# Side-chain replacements in a nanobody against a Pleosporales AA1-like protein

The nanobody covers a surface with two parts on its target, an AA1-like domain-containing protein from Pleosporales. One is a loop rich in proline and aromatic residues, which meets the binder's framework and CDR2. The other is an exposed strand with neighbouring hydrophobic and charged side chains, which meets CDR3.

Target sequence: MLSPILPLLLSTLPLLTTATPLLTRQSDTPSLTITNFIAFHADPYIEGAQSNLSFHVSDTRPGALGIEVDCAVPPTYFNLYAISALFDNCGDMARDVWYRYSETGLTVRRGWWVNETAYVRGTATQSLAGINPTTLADGKLWRKEEAWAFPMTVRASNPP

Starting nanobody: QVQLQESGGGLVQPGGSLRLSCAASGSITGILSMGWYRQTPGNQRELVATILDDGRKYYADSLKGRFTISRENAENTVYLQMNSLKPEDTAIYYCKYAVRIDEENKVTYWGQGTQVTVSS

Backbone model:
């Protein structure tokens, strides 16, 4: 079940307890939505085959919390895990949306202001295990067009 | 924040040559790679050439022997020499820098693009 909320976070309150589970209930957990996910891993033994990665990130919370951004690795001869091992920005750095891609799956990270003085960043990872790949002549394609939820673990952070 | 600006594009006849340049604003450390991509309407960006921080160079197979990537180390400038140009080389050419900014993060920067048109 859920646990209750830490009220005021701040000056008056330590719940305690819950600095770690800072109000992270299922329905209260901020979530990013990924759509149109494509990861193509080219067969390294097929000359000329190139890998790529792309997806759209949205946060449908109202107001300044909402965001829409595309993330991509353009076609490349390099291994996607090798060149996506570090977090890379999606579009505009001011939006503070980043991704990393590895054998454990896709990780996305986003920051936002919770009020005029407190900034947080959420991070979420989803494995590709739930996506059935398509084997092509020149590689393997993981594709998920429909909405894919990325519920985030949120921590306090310095703003960008 | 790094800004990239391409230059050197334009109209050229088949068989001609162009040299593209891409300059980065300010002082940059941590460059992992610099490269060139090109794009035609309705298609995704296509790799043209990449030069790594250790000097290794990679080219798209379709451009074999006609294009040369190089860099000016002191100026953080990357060049693309394009020889024996063909009409199919017509595209907007973008430079790209990948820059490590700390232990966990890198940033990919793109230029604004410069048009290359190969036409009689």
């Amino acid at each position: 079940m859920l646990s209750p909320i830490l009220p005021l976070l701040l000056s008056t309150l330590p719940l305690l307890t819950t600095a770690t589970p800072l109000l992270t209930r299922q329905s209260d957990t901020p979530s990013l939505t990924i759509t149109n996910f494509i990861a193509f891993h080219a067969d390294p033994y097929i000359e000329g085959a190139q890998s790529n990665l792309s997806f759209h990130v949205s946060d449908t919370r109202p107001g300044a919390l909402g965001i829409e951004v595309d993330c991509a690795v353009p076609p490349t001869y390099f291994n996607l895990y090798a060149i996506s091992a570090l977090f890379d920005n999606c579009g505009d750095m001011a939006r503070d949306v980043w991704y990393r891609y590895s054998e454990t799956g896709l990780t996305v990270r986003r920051g936002w202001w919770v009020n005029e003085t407190a900034y947080v960043r959420g991070t979420a990872t989803q494995s590709l295990a739930g996506i059935n790949p398509t084997t092509l002549a020149d590689g393997k394609l993981w594709r998920k067009e429909e909405a894919w939820a990325f519920p985030m673990t949120v921590r306090a952070s310095n703003p960008p | 924040q790094v800004q990239l600006q391409e230059s050197g594009g334009g109209l050229v006849q088949p068989g001609g040559s162009l040299r593209l340049s891409c300059a980065a604003s300010g002082s940059i450390t941590g460059i992992l790679s610099m490269g060139w991509y090109r794009q035609t309407p309705g298609n995704q960006r296509e790799l043209v050439a990449t030069i790594l921080d250790d000097g290794r160079k990679y080219y798209a197979d379709s451009l074999k022997g006609r294009f040369t990537i190089s860099r000016e180390n002191a100026e953080n400038t990357v060049y693309l020499q394009m020889n024996s140009l063909k009409p199919e080389d017509t595209a907007i050419y973008y430079c790209k820098y990948a820059v490590r900014i700390d232990e966990e993060n890198k940033v990919t920067y793109w230029g604004q693009g410069t048009q290359v048109t190969v036409s009689s």

Numbering runs sequentially along each chain and follows no antibody scheme. All structures and effects described here are computed, and no assay stands behind any outcome.

In the starting design, binder Y37 and W110 rest on target P74, binder L47 on target Y77, and binder L52 and Y58 on target F78. In CDR3, binder E104 and K106 make backbone hydrogen bonds with target F87. This design is the first to serve as the current lead, on which each new design is built and against which it is judged.

## V to R at position 107

Replacing V with R at position 107 in CDR3 reduces predicted binding. The valine lies against target M93 and W98, whereas the arginine reaches only M93, and binder I101 takes up contact with W98. Binder K106 also loses its salt bridge to target D88, and binder R100 leaves target L86. The longer, charged side chain appears to unsettle its neighbours in this setting, and the starting design remains the current lead.

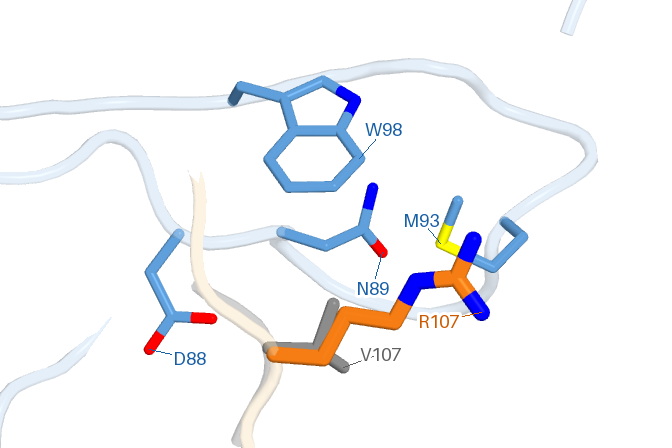
V to R at position 107 beside target D88, N89, M93 and W98, with the old side chain gray, the new one orange and target residues blue. In every panel, a dashed line is a polar contact in that particular model; some don't hold up in repeat predictions, and the text doesn't count them.

## T to Q at position 50 and E to N at position 103

With T to Q at position 50 in CDR2 and E to N at position 103 in CDR3, the predicted effect is positive. The threonine has no stable contact with the target. The longer glutamine hydrogen bonds to target T76 and the backbone of Y77, and packs against T76 and F78. Nearby, binder L47 gains contact with the target's own Q50, and binder K96 with target P74.

Position 103 only grazes target L86 before and after. The contacts thus point to the glutamine, although this design alone cannot separate the replacements. Both are carried forward.

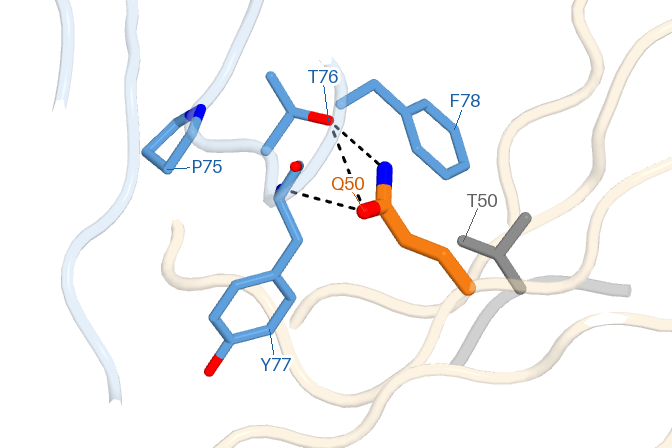
T to Q at position 50, with target P75, T76, Y77 and F78.

## N to W at position 105

Predicted binding falls sharply with N to W at position 105 in CDR3. The asparagine touches target W98 and hydrogen bonds to target R109. Tryptophan spreads over target F87, W98 and R109 but gives up that bond. Across the interface, binder Y37 and Q50 lose hydrogen bonds to the target's P75 backbone and T76, respectively, suggesting that the bulky ring shifts the whole binder.

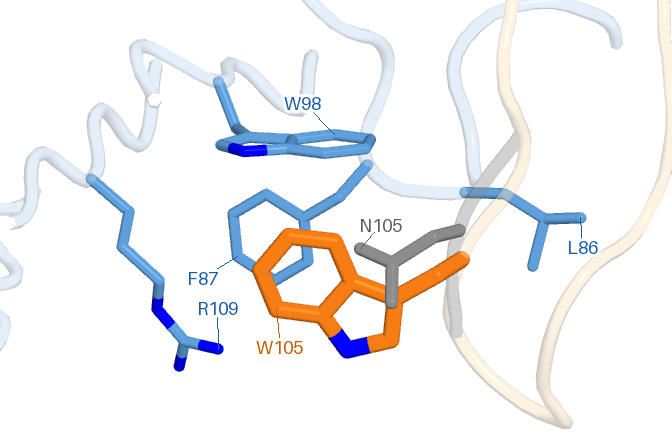
N to W at position 105, with target L86, F87, W98 and R109.

## Q to T at position 50

The reversion of Q to T at position 50 has a negative predicted effect. The hydrogen bonds and packing against target T76, Y77 and F78 disappear, as does the bond from binder Y37 to the backbone of target P75. Since binder N103 is still present, this design isolates the glutamine's contribution. Threonine is polar too, but seems too short to reach the loop.

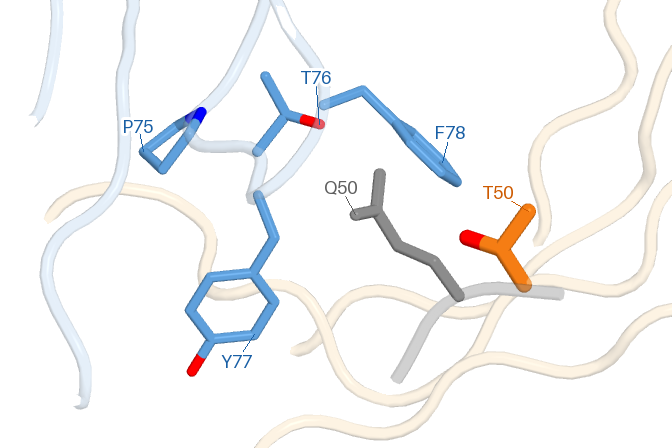
Q to T at position 50, with target P75, T76, Y77 and F78.

## Q to G at position 50 and Y to F at position 58

Combining Q to G at position 50 with Y to F at position 58, both in CDR2, reduces predicted binding. Glycine keeps none of the glutamine's contacts. At position 58, phenylalanine stays on target F78 but loses the tyrosine's contact with target Y77. The missing glutamine is a plausible cause, though the missing hydroxyl may also contribute.

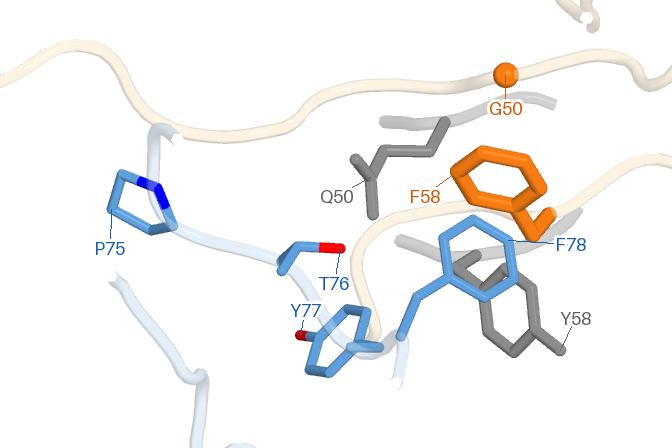
Q to G at position 50 and Y to F at position 58, with target P75, T76, Y77 and F78.

## L to I at position 52 and N to W at position 105

The predicted effect of L to I at position 52 in CDR2, together with N to W at position 105, is strongly negative. In the current lead, the leucine rests on target F78 and the asparagine bonds to target R109. The new design cannot be placed reliably on the target, so its contacts are unknown. Tryptophan is already very costly alone, which leaves the isoleucine's effect unresolved.

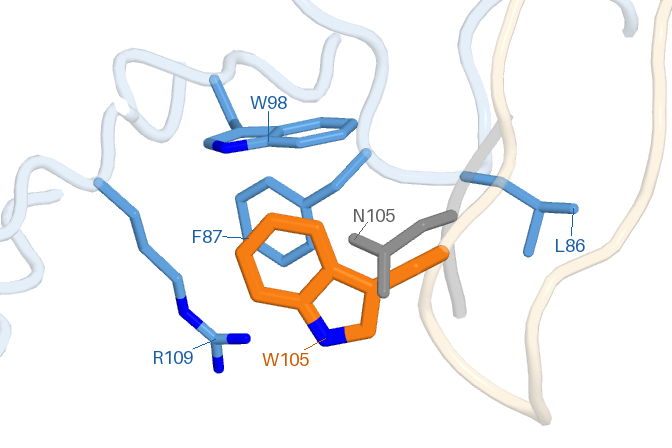
N to W at position 105, with target L86, F87, W98 and R109.

## L to I at position 32

Predicted binding is reduced by L to I at position 32 in CDR1. The leucine only brushes target L86, and the isoleucine has no stable target contact. Binder K96 also leaves target P74. These small differences do not clearly explain the decline.

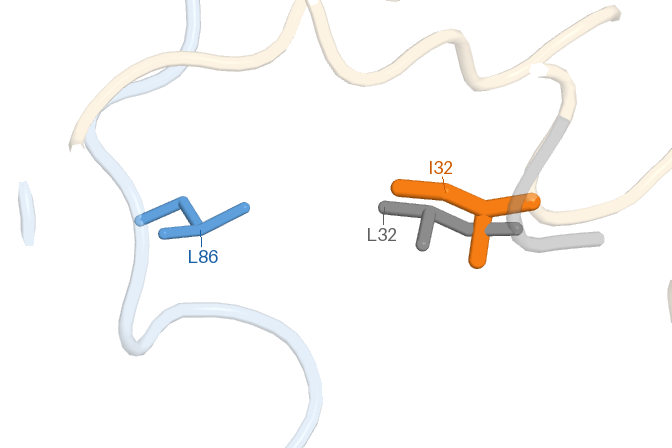
L to I at position 32, with target L86.

## N to T at position 105 and T to N at position 108

Two CDR3 replacements, N to T at position 105 and T to N at position 108, greatly reduce predicted binding. Binder T105 packs against target F87 and W98 but makes no bond to R109. Binder N108 keeps a hydrogen bond to target D88 but loses the one made through its backbone. A new salt bridge between binder K64 and target E47 does not compensate.

Neither replacement can be blamed alone. However, both threonine and tryptophan at position 105 forfeit the bond to target R109, which suggests that it matters more than added packing.

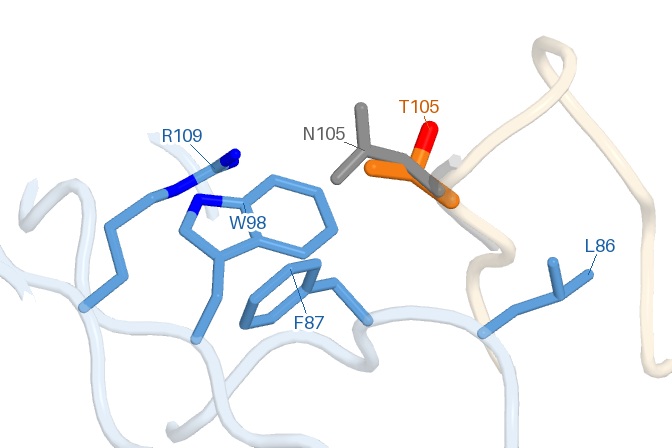
N to T at position 105, with target L86, F87, W98 and R109.

## L to E at position 32

For L to E at position 32, the predicted effect is negative. Glutamate, like leucine, makes only marginal contact with target L86, while binder L47 loses contact with target Q50. The contacts offer little explanation. Since isoleucine is also unfavourable, leucine's particular shape may help support the binder's own loops.

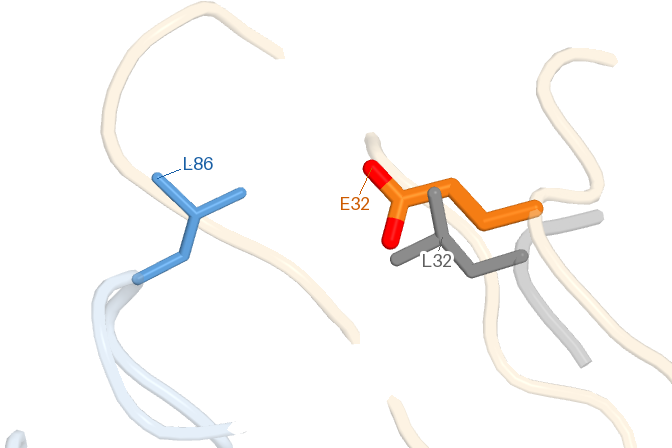
L to E at position 32, with target L86.

## V to R at position 107 with binder Q50 and N103

Introduced into the current lead, V to R at position 107 improves predicted binding. This time the arginine keeps the valine's contacts with both target M93 and W98, although binder R100 again leaves target L86. Its long aliphatic stem can cover hydrophobic surface, and its charge may suit the nearby target D88, though no salt bridge is seen.

The same replacement is unfavourable in the starting design, so its value depends on the rest of the binder. Here it is carried forward.

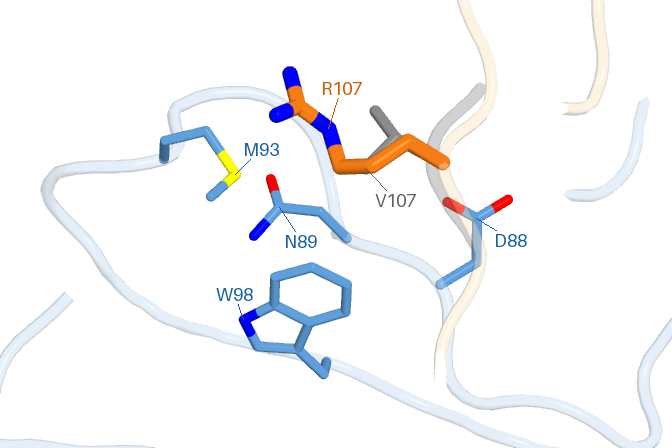
V to R at position 107, with target D88, N89, M93 and W98.

## I to L at position 101 and D to L at position 102

A large drop in predicted binding follows I to L at position 101 and D to L at position 102 in CDR3. In the current lead, the isoleucine rests on target W98 and the aspartate has no stable target contact. The new design yields no trustworthy binding geometry. An altered CDR3 conformation is possible, but the cause cannot be assigned to either position.

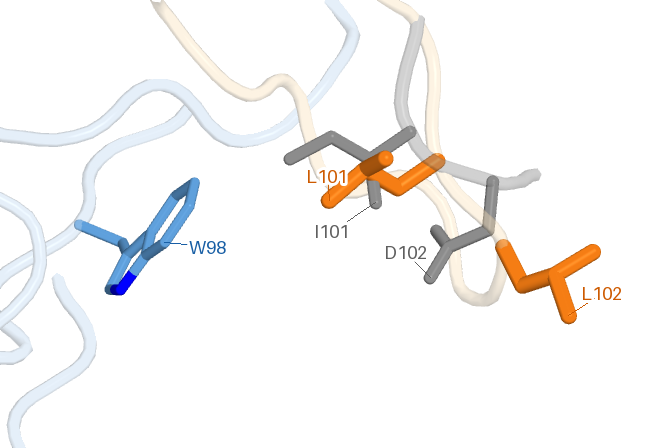
I to L at position 101 and D to L at position 102, with target W98.

## E to H at position 104

With E to H at position 104 in CDR3, predicted binding is essentially unchanged. Both residues hydrogen bond to target F87 from backbone to backbone, which probably explains why the side chain matters little. The current lead keeps its glutamate.

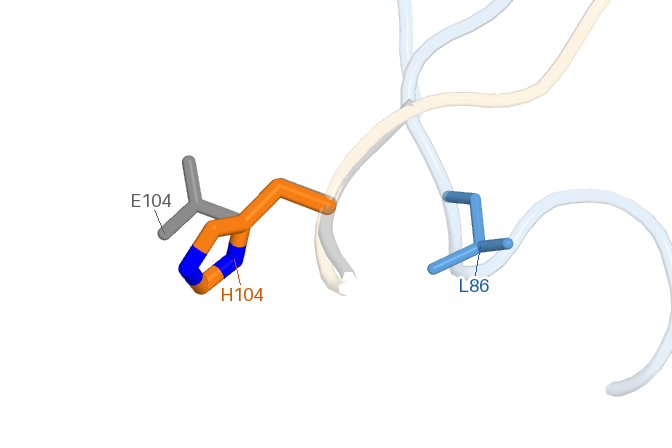
E to H at position 104, with target L86.

## L to M at position 52 and I to F at position 101

Pairing L to M at position 52 with I to F at position 101 has a roughly neutral predicted effect. Methionine, another flexible hydrophobic residue, preserves the contact with target F78. Phenylalanine loses the isoleucine's contact with target W98, while binder R100 returns to target L86. These shifts may offset each other, and neither replacement is retained.

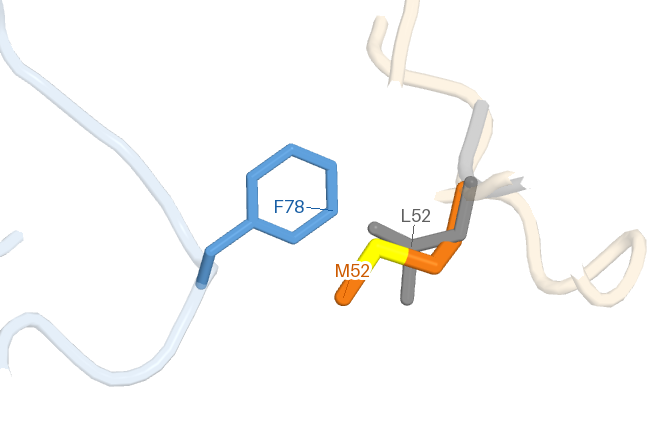
L to M at position 52, with target F78.

## L to F at position 52 and R to K at position 107

Predicted binding is reduced when L to F at position 52 accompanies R to K at position 107. Phenylalanine still meets target F78, but binder Y58 loses its contact with that ring, perhaps through crowding. Lysine keeps target M93 and gains a hydrogen bond to N89, yet leaves W98. Either loss could account for the result.

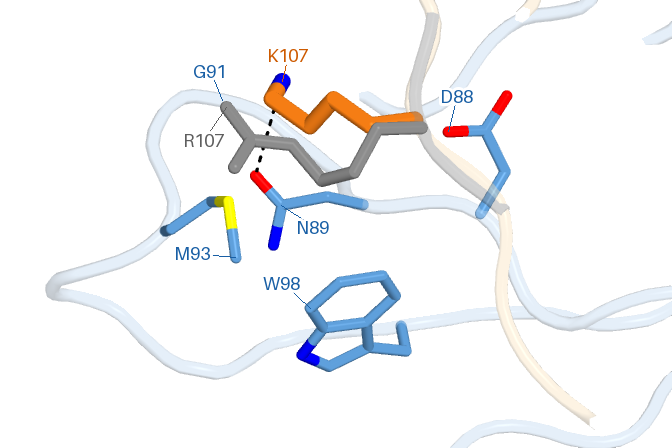
R to K at position 107, with target D88, N89, G91, M93 and W98.

## K to I at position 106

Changing K to I at position 106 in CDR3 has a strongly negative predicted effect. The lysine hydrogen bonds to the backbone of target I83, lies along L86 and D88, and pairs its own backbone with F87. No dependable arrangement of the complex emerges with isoleucine. This shorter, branched residue lacks the amine that reaches target I83, so it probably removes an anchor for CDR3.

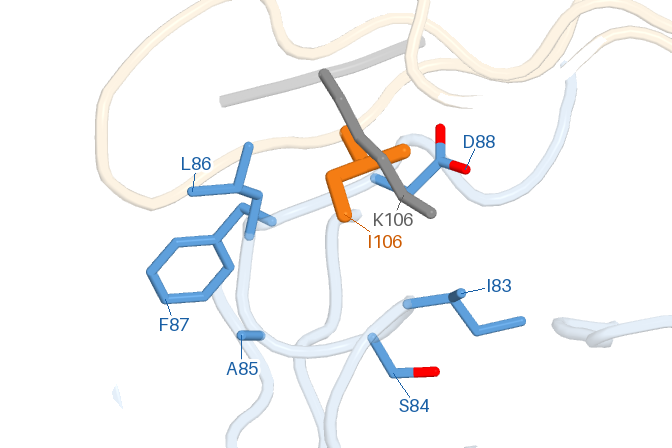
K to I at position 106, laid onto the earlier design's pose, with target I83, S84, A85, L86, F87 and D88.

## R to D at position 107

The replacement of R with D at position 107 reduces predicted binding. Aspartate loses the packing against target M93 and W98 and places a negative charge close to target D88. Both its short reach and the likely repulsion make it a poor match for this patch.

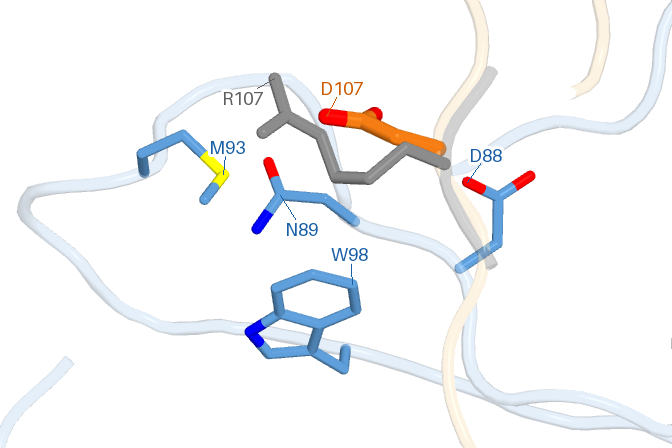
R to D at position 107, with target D88, N89, M93 and W98.

## Y to K at position 58

Predicted binding is improved by Y to K at position 58. The tyrosine lies against target Y77 and F78. Lysine gives up F78 but keeps Y77 and forms a salt bridge with target E47. Binder L47, L52 and D53 also gain contacts with target P75, Y77 and F78, respectively. The charge pair and closer fit around the loop probably outweigh the lost ring, and this design becomes the current lead.

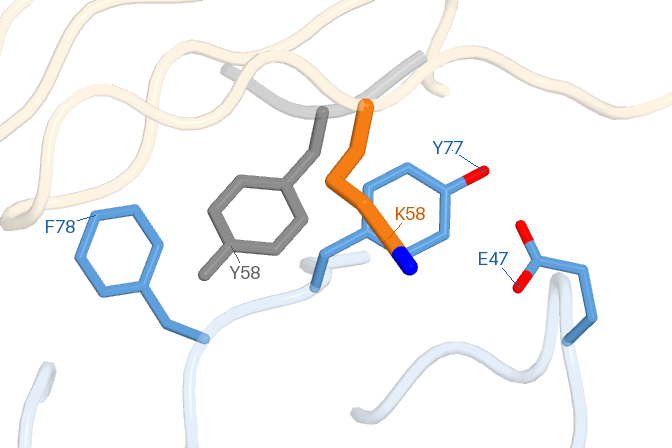
Y to K at position 58, with target E47, Y77 and F78.

## Q to T at position 50 and R to V at position 107

Reverting both Q to T at position 50 and R to V at position 107 lowers predicted binding substantially. Threonine only skims target F78 and loses the glutamine's hydrogen bonds. Binder S33 leaves target F78, and binder L47 leaves target Q50 and P75. Valine still covers target M93 and W98, so the visible losses centre on the target loop, although both reversions may contribute.

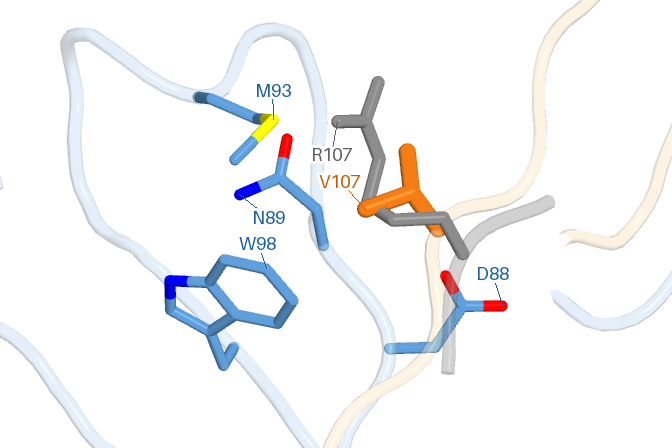
R to V at position 107, with target D88, N89, M93 and W98.

## The best design

The best design carries T to Q at position 50, Y to K at position 58, E to N at position 103 and V to R at position 107. Its predicted binding is greatly improved over the start, and its interface is modelled with confidence.

Final nanobody: QVQLQESGGGLVQPGGSLRLSCAASGSITGILSMGWYRQTPGNQRELVAQILDDGRKKYADSLKGRFTISRENAENTVYLQMNSLKPEDTAIYYCKYAVRIDNENKRTYWGQGTQVTVSS

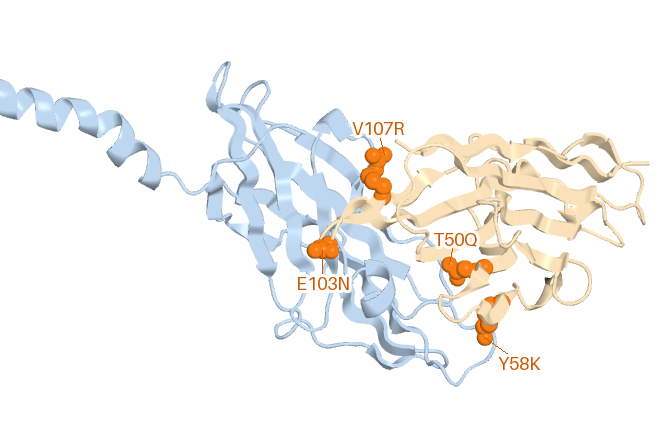
The whole final complex, with the target pale blue, the binder pale orange and side chains that differ from the start as orange spheres.

## What the predictions favor at this surface

Along the target loop from P74 to F78, the predictions favor hydrophobic cover from binder Y37, L47, L52 and W110, combined with long polar side chains. Glutamine at binder position 50 reaches hydrogen-bonding partners that threonine and glycine miss. Lysine at binder position 58 lies against target Y77 and pairs with E47.

Along the target strand, they favor backbone pairing with F87, supported by binder K106 reaching target I83, binder N105 bonding to target R109 and binder T108 bonding to target D88. Binder position 107 needs to cover target M93 and W98, and arginine is preferred there once binder Q50 and N103 are present. Binder position 104 accepts either glutamate or histidine.

The predictions argue against bulk at binder position 105, isoleucine at 106, negative charge at 107 and paired leucines at 101 and 102. They also favor leaving binder L32 in place, despite its slight contact with the target.